The binder covered a surface of Mycoplasmopsis thioredoxin made up of the tryptophan and prolines around the active-site cysteines, the start of the helix that follows them, and several neighboring loops with exposed backbone.

Target sequence: MFQEINTDEFKQNVLPNNKGKFILVFHALWCPPCRQFKNPLTELAEKDGVQVYRINVDENPSLAAEYRVSSIPAWFIYNNGEVAYNGGGYLPYEEIKKVFDSVK

Starting minibinder, 74 residues: GYNNYHIYFRGNRRDDLANFRSLVAFFEYFKRRGDRDIIREHKEVFRENRDEYRRRFSDPRIFRELERFIDRID

Structure prediction before any mutation:
Amino acid sequence: MFQEINTDEFKQNVLPNNKGKFILVFHALWCPPCRQFKNPLTELAEKDGVQVYRINVDENPSLAAEYRVSSIPAWFIYNNGEVAYNGGGYLPYEEIKKVFDSVK
Amino acid sequence: GYNNYHIYFRGNRRDDLANFRSLVAFFEYFKRRGDRDIIREHKEVFRENRDEYRRRFSDPRIFRELERFIDRID
Repeated sequence: MFQEINTDEFKQNVLPNNKGKFILVFHALWCPPCRQFKNPLTELAEKDGVQVYRINVDENPSLAAEYRVSSIPAWFIYNNGEVAYNGGGYLPYEEIKKVFDSVK
Repeated sequence: GYNNYHIYFRGNRRDDLANFRSLVAFFEYFKRRGDRDIIREHKEVFRENRDEYRRRFSDPRIFRELERFIDRID
């Protein structure tokens, strides 16, 4: 499932309750690579059942700072409640799927 | 491969050229693929969000060059 969430939803709901593998993505509405990245992320969520959470950096600047995000899109693959991969930039579906599947 | 299609969003003076190059590379990637609908979509996104982009560029000359590039690409 692909979901736009805020800092409180991430910290109070997602992190405490999702011990599986998921992607956290930082973006902004004006960012063309971010907007294009929605397509492969949606594909990953729909075809592969991946949980994708997206955070707007303009509306959540403290969380972006906490993750030291300086450029967008920025993305983190969580596994078992921990960041297991730190990535960035637009990737097409086949490439983001390869990265996601490689995380153990 | 697919590298560095990302935008520094805090508006630091040093980021202007990196953001310019990243956006040019982004559009050129889809142009070389023949993805004209994607190019048209993102030209519109740029125009709708022009003020946000202008605030992220410290050097107005680099921003002007970006605008010229966006207007020309098809």

The binder laid a strand and a loop along target S70 to I72 and Y90, and two helices over target W30, P32, P33, R35 and Q36. All structures and effects on binding here were computed from a model's assessment of the interface, not measured. Each mutant was made from the best design so far, called the reference, and compared with it.

## Mutant 1: F26I/V45I/E52D

Binder F26, in the first helix, rested on target P32, P33 and Q36. In the second helix, V45 touched target R35 and E52 touched target W30. The mutant scored far below the reference and had no reliable predicted placement, so the loss could not be traced to one mutation.

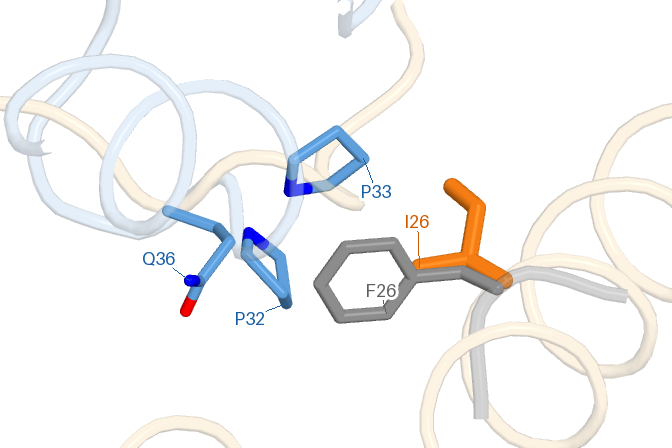
F26I laid onto the earlier design's pose beside target P32, P33 and Q36, with the old side chain gray, the new one orange and target residues blue. Only one of the repeated predictions is pictured each time, with dashes for its possible hydrogen bonds; a bond that most other predictions lack is treated as absent in the text.

## Mutant 2: Y5R/H6M/V45F

On the binder's strand, Y5 touched target P33 and paired backbones with Y90, while H6 hydrogen-bonded to target S71. Binder V45 lay against target R35. Predicted affinity was higher, and this mutant became the reference.

R5 now met target S71, G88 and G89. M6 covered target W30, C31 and P33 and took over binder I7's backbone bond to target I72, suggesting that the strand had shifted register. F45 reached target L29 and W30 as well as R35. This comparison alone could not divide the credit.

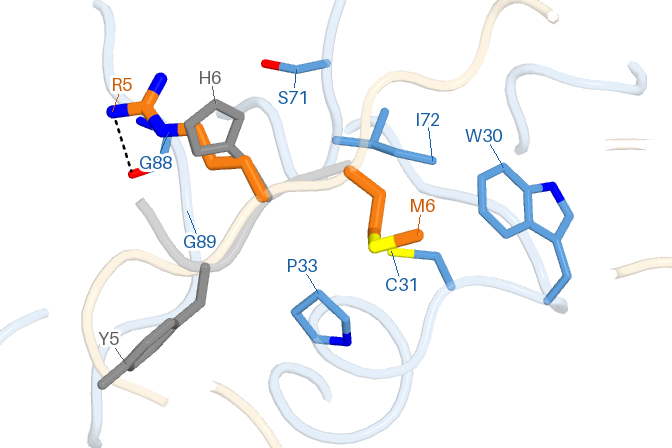
Y5R and H6M with target W30, C31, P33, S71, I72, G88 and G89.

## Mutant 3: I7L/F30S/F45A

Binder I7 only grazed target W30, S70 and S71. F30, in the first helix, leaned on target Q36 and Y90, and F45 on target L29, W30 and R35. The combination was predicted to be strongly deleterious, and no dependable complex emerged. Removing two aromatic rings probably cost packing, though neither removal was isolated.

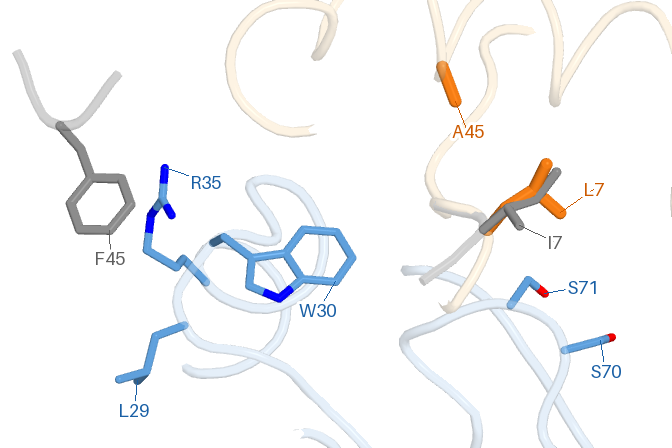
I7L and F45A with target L29, W30, R35, S70 and S71.

## Mutant 4: F26Y

This mutation added a hydroxyl to the binder ring lying over target P32, P33 and Q36. It came out far behind in the prediction, with the binder's position uncertain. The largely nonpolar proline surface may have offered the hydroxyl neither room nor a partner.

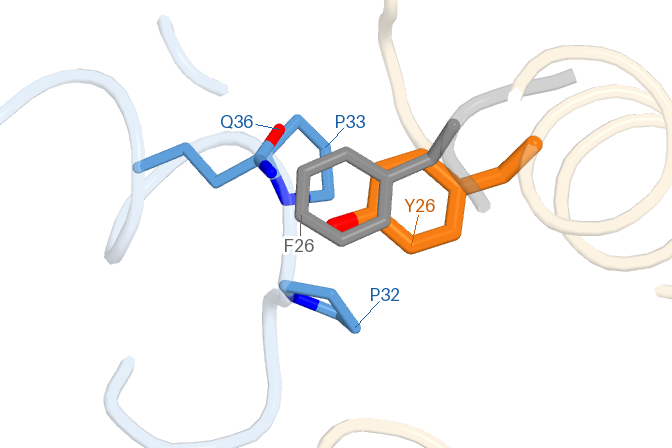
F26Y with target P32, P33 and Q36.

## Mutant 5: R56Y

Binder R56, in the second helix, lay against target W30 and formed a salt bridge with D58. With tyrosine, predicted affinity was much lower. Y56 hydrogen-bonded to both target residues, but binder Y8, F45 and E52 lost their packing against W30. The new bonds apparently could not make up for that loss and the missing charge pair.

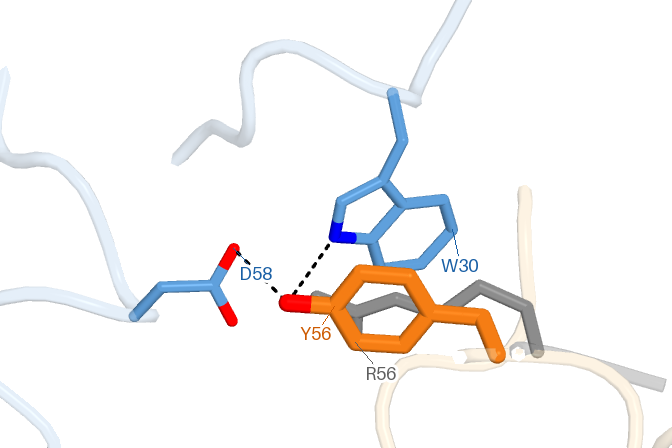
R56Y with target W30 and D58.

## Mutant 6: F45Y

Binder F45 sat among target L29, W30 and R35. Tyrosine was predicted to be neutral, so the reference kept F45. Y45 still touched L29 and R35, and it hydrogen-bonded to the L29 backbone, perhaps offsetting its lost contact with W30.

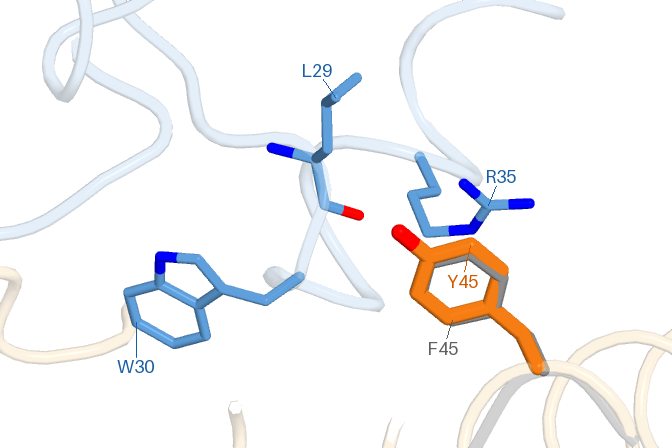
F45Y with target L29, W30 and R35.

## Mutant 7: H42L

Binder H42, in the second helix, touched target P32 and R35 and hydrogen-bonded to Q36. The mutant scored about level with the reference and was not carried forward. L42 nestled against P32 and Q36, suggesting that nonpolar contact from a similarly sized side chain could replace the hydrogen bond.

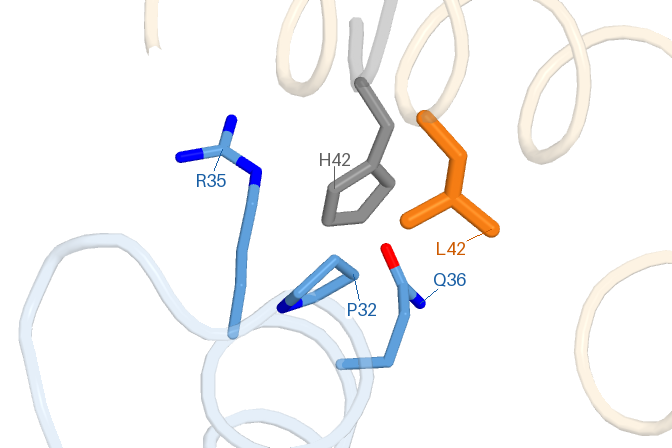
H42L with target P32, R35 and Q36.

## Mutant 8: Y8H/F26M/F45D

Binder Y8, in the loop after the strand, contacted target W30, V57, V69, S70 and I72, with a backbone bond to S70. F26 covered the target's P32, P33 and Q36, and F45 its L29, W30 and R35. This mutant was predicted to bind far worse and could not be placed with confidence. Shrinking or removing three rings, and adding a charge, plausibly stripped away nonpolar contact, but their separate effects were unresolved.

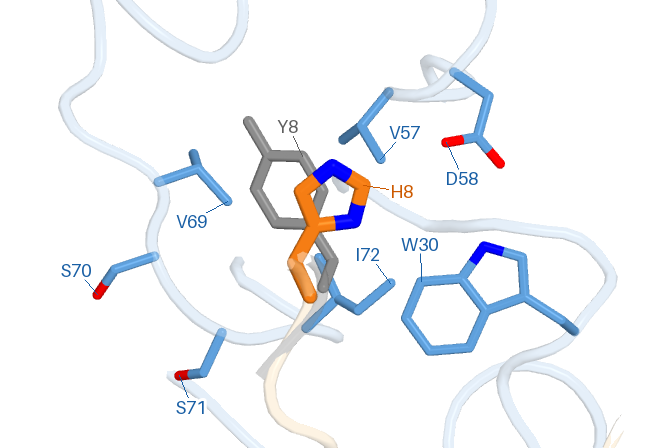
Y8H with target W30, V57, D58 and V69 to I72.

## Mutant 9: F26M

Here methionine alone replaced the binder ring over target P32, P33 and Q36. The result scored far below the reference, again without a trustworthy pose. F26M was thus enough for a large loss, leaving the effects of Y8H and F45D unknown. Together with F26Y, it suggested that the prolines favored a flat, wholly nonpolar ring.

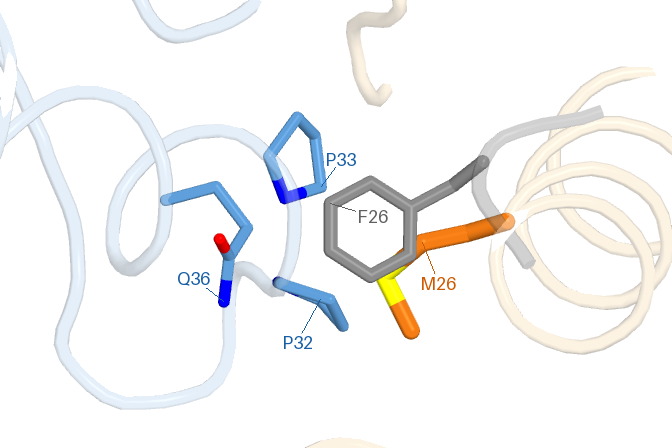
F26M with target P32, P33 and Q36.

## Mutant 10: R5Y

Binder R5, lying along target S71, G88 and G89, reverted to the starting tyrosine. Predicted affinity was lower. Y5 regained target P33 and the backbone bond with Y90, while binder M6 left target W30, C31 and P33 for S71 and G88. Arginine therefore contributed in this background, possibly by favoring a strand position that kept M6 on the active-site loop.

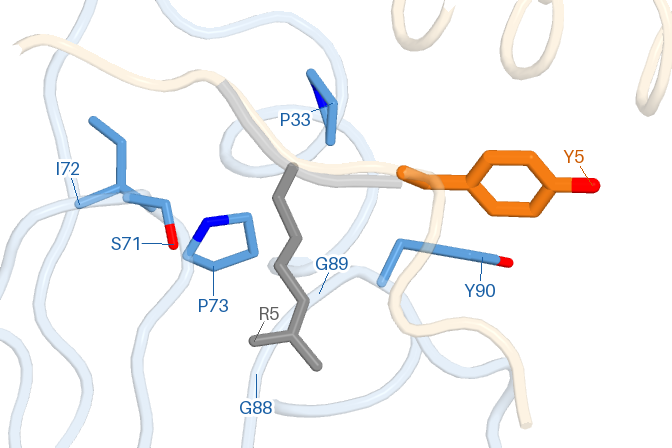
R5Y with target P33, S71, G88, G89 and Y90.

## Mutant 11: H42F

Phenylalanine replaced the binder histidine that touched target P32 and R35 and bonded to Q36. The mutation was predicted to be severely deleterious, and the model settled on no convincing arrangement. Since leucine had been tolerated, the larger ring seemed a likelier cause than the lost hydrogen bond.

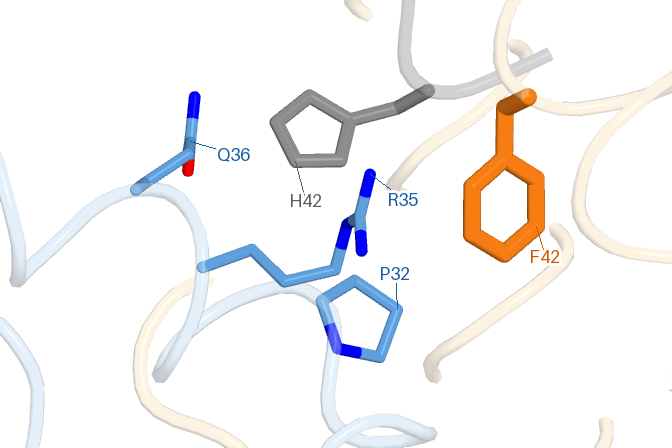
H42F with target P32, R35 and Q36.

## Mutant 12: F9R

In the reference, binder loop residue F9 touched only target S70. The arginine mutant came out ahead in the prediction and became the new reference. R9 made no lasting contact with the target. Binder Y2 gained target Y90, while Y8 lost its backbone pairing with target S70 and H42 lost target R35. These contacts did not explain the gain, although a charged residue may have suited an exposed position.

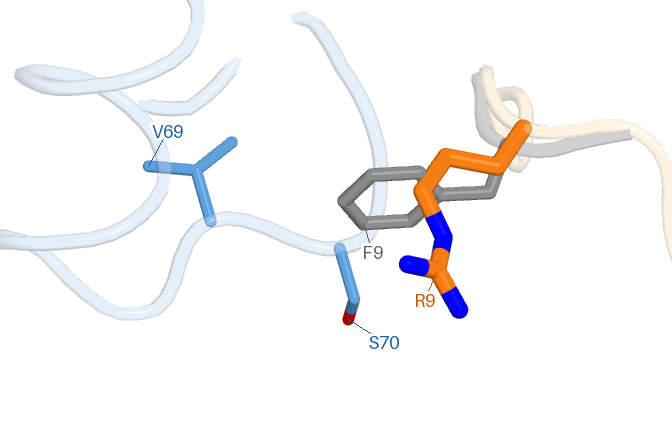
F9R with target V69 and S70.

## Mutant 13: R5Y

The same reversion was made with R9 present, where binder R5 touched target S71 and G88. It fell far behind in the prediction. Y5 retained only S71, and binder Y8 lost packing on target W30 and S70 and a hydrogen bond to V69. New bonds elsewhere, including a salt bridge from binder E41 to target R35, evidently did not compensate. In both backgrounds, tyrosine seemed to unsettle a nearby residue's hold on W30.

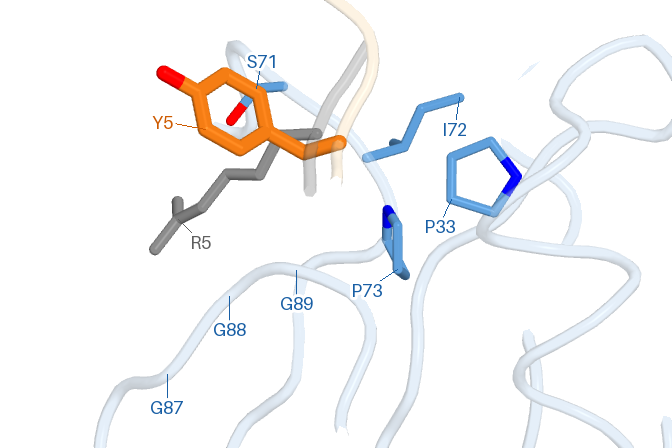
R5Y with target P33, S71 to P73 and G87 to G89.

## Mutant 14: N4A/Y8D/I38L

Binder N4, just before the strand, touched target P33 and paired backbones with Y90. Y8 lay among target W30, V57, V69, S70 and I72, and I38, in the second helix, met target Q36. Predicted affinity was far lower, with no credible binding mode. Putting a short, charged aspartate into Y8's mostly nonpolar site was a plausible cause, but it was not tested alone.

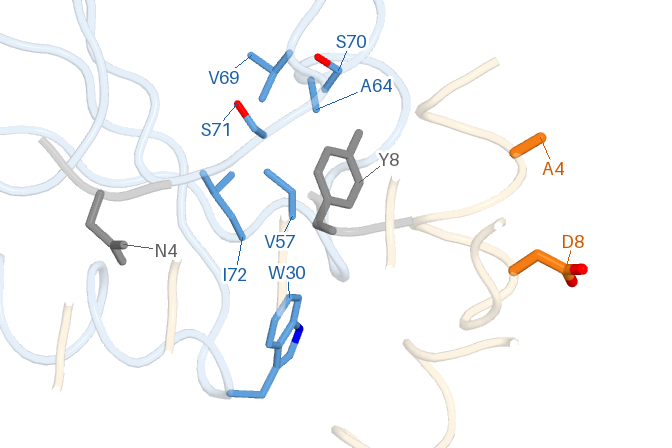
Y8D and N4A laid onto the earlier design's pose, with target W30, V57, A64 and V69 to I72.

## Mutant 15: F45M

Binder F45 now spanned target W30 and R35. With methionine, the design was predicted to bind worse. M45 reached only R35. Tyrosine had also given up W30 without penalty, but it had kept a ring and bonded to target L29, so the broader contact of an aromatic side chain probably mattered.

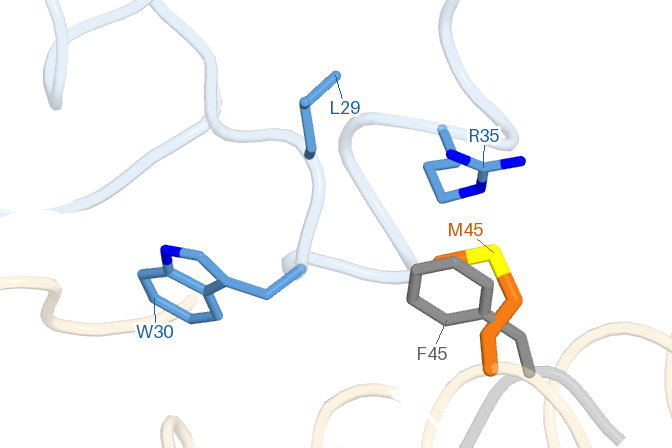
F45M with target L29, W30 and R35.

## Mutant 16: Y53I

Binder Y53, in the second helix, covered target W30 and P32 and hydrogen-bonded to the W30 backbone. The mutant scored above the reference and replaced it. I53 kept both packing contacts without the bond. Binder Y8 recovered its backbone pairing with target S70 and L23 reached target P33, while N4 lost its bond to target Y90. A smaller nonpolar side chain may have let the helices settle more favorably.

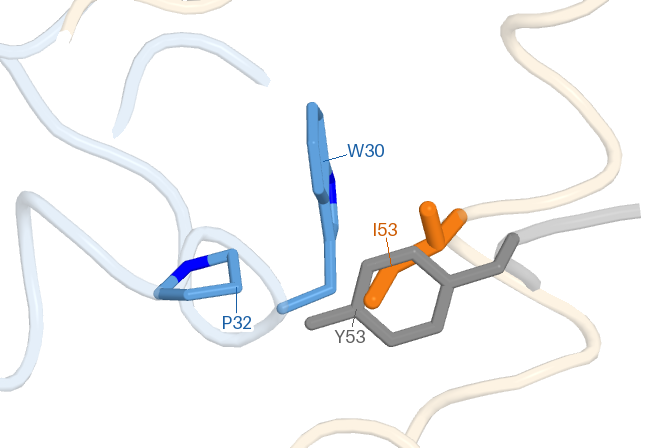
Y53I with target W30 and P32.

## The resulting design and what the target favored

The best design carried Y5R/H6M/F9R/V45F/Y53I. It scored far above the starting design, and its interface was predicted with confidence.

Final sequence: GYNNRMIYRRGNRRDDLANFRSLVAFFEYFKRRGDRDIIREHKEFFRENRDEIRRRFSDPRIFRELERFIDRID

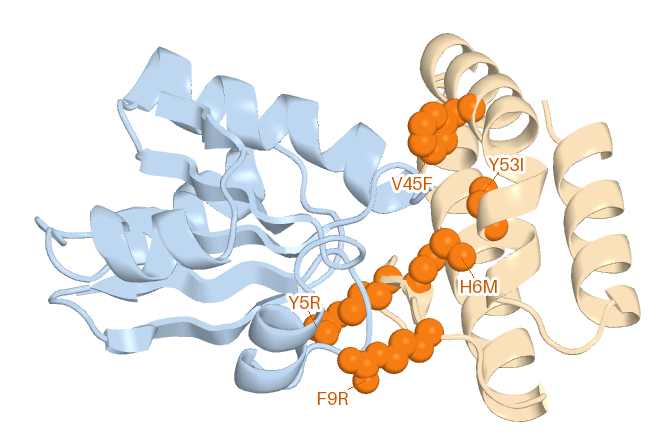
The whole final complex, with the target pale blue, the binder pale orange and side chains that differ from the start as orange spheres.

The predictions favored nonpolar cover over target W30, P32 and P33, supplied by binder M6, L23, F26, F45 and I53. Position 26 favored phenylalanine over both tyrosine and methionine. Position 45 accepted phenylalanine or tyrosine, position 53 did better with isoleucine than tyrosine, and position 42 accepted medium-sized histidine or leucine.

Beside that patch, the best model paired the backbones of binder M6 and Y8 with target I72 and S70. Arginine was preferred to tyrosine at position 5, along target S71 and G88, and at position 56, opposite target D58. The rings of Y8, between target W30, V57 and I72, and F30, on target Q36 and Y90, looked worth keeping, though both were changed only in combinations.

The predictions argued against replacing F26, a bulky ring at 42, methionine at 45, and trading the salt bridge at 56 for tyrosine's hydrogen bonds. Added hydrogen bonds were a poor guide to predicted affinity, and well-fitted packing around the target's tryptophan and prolines appeared to count for more.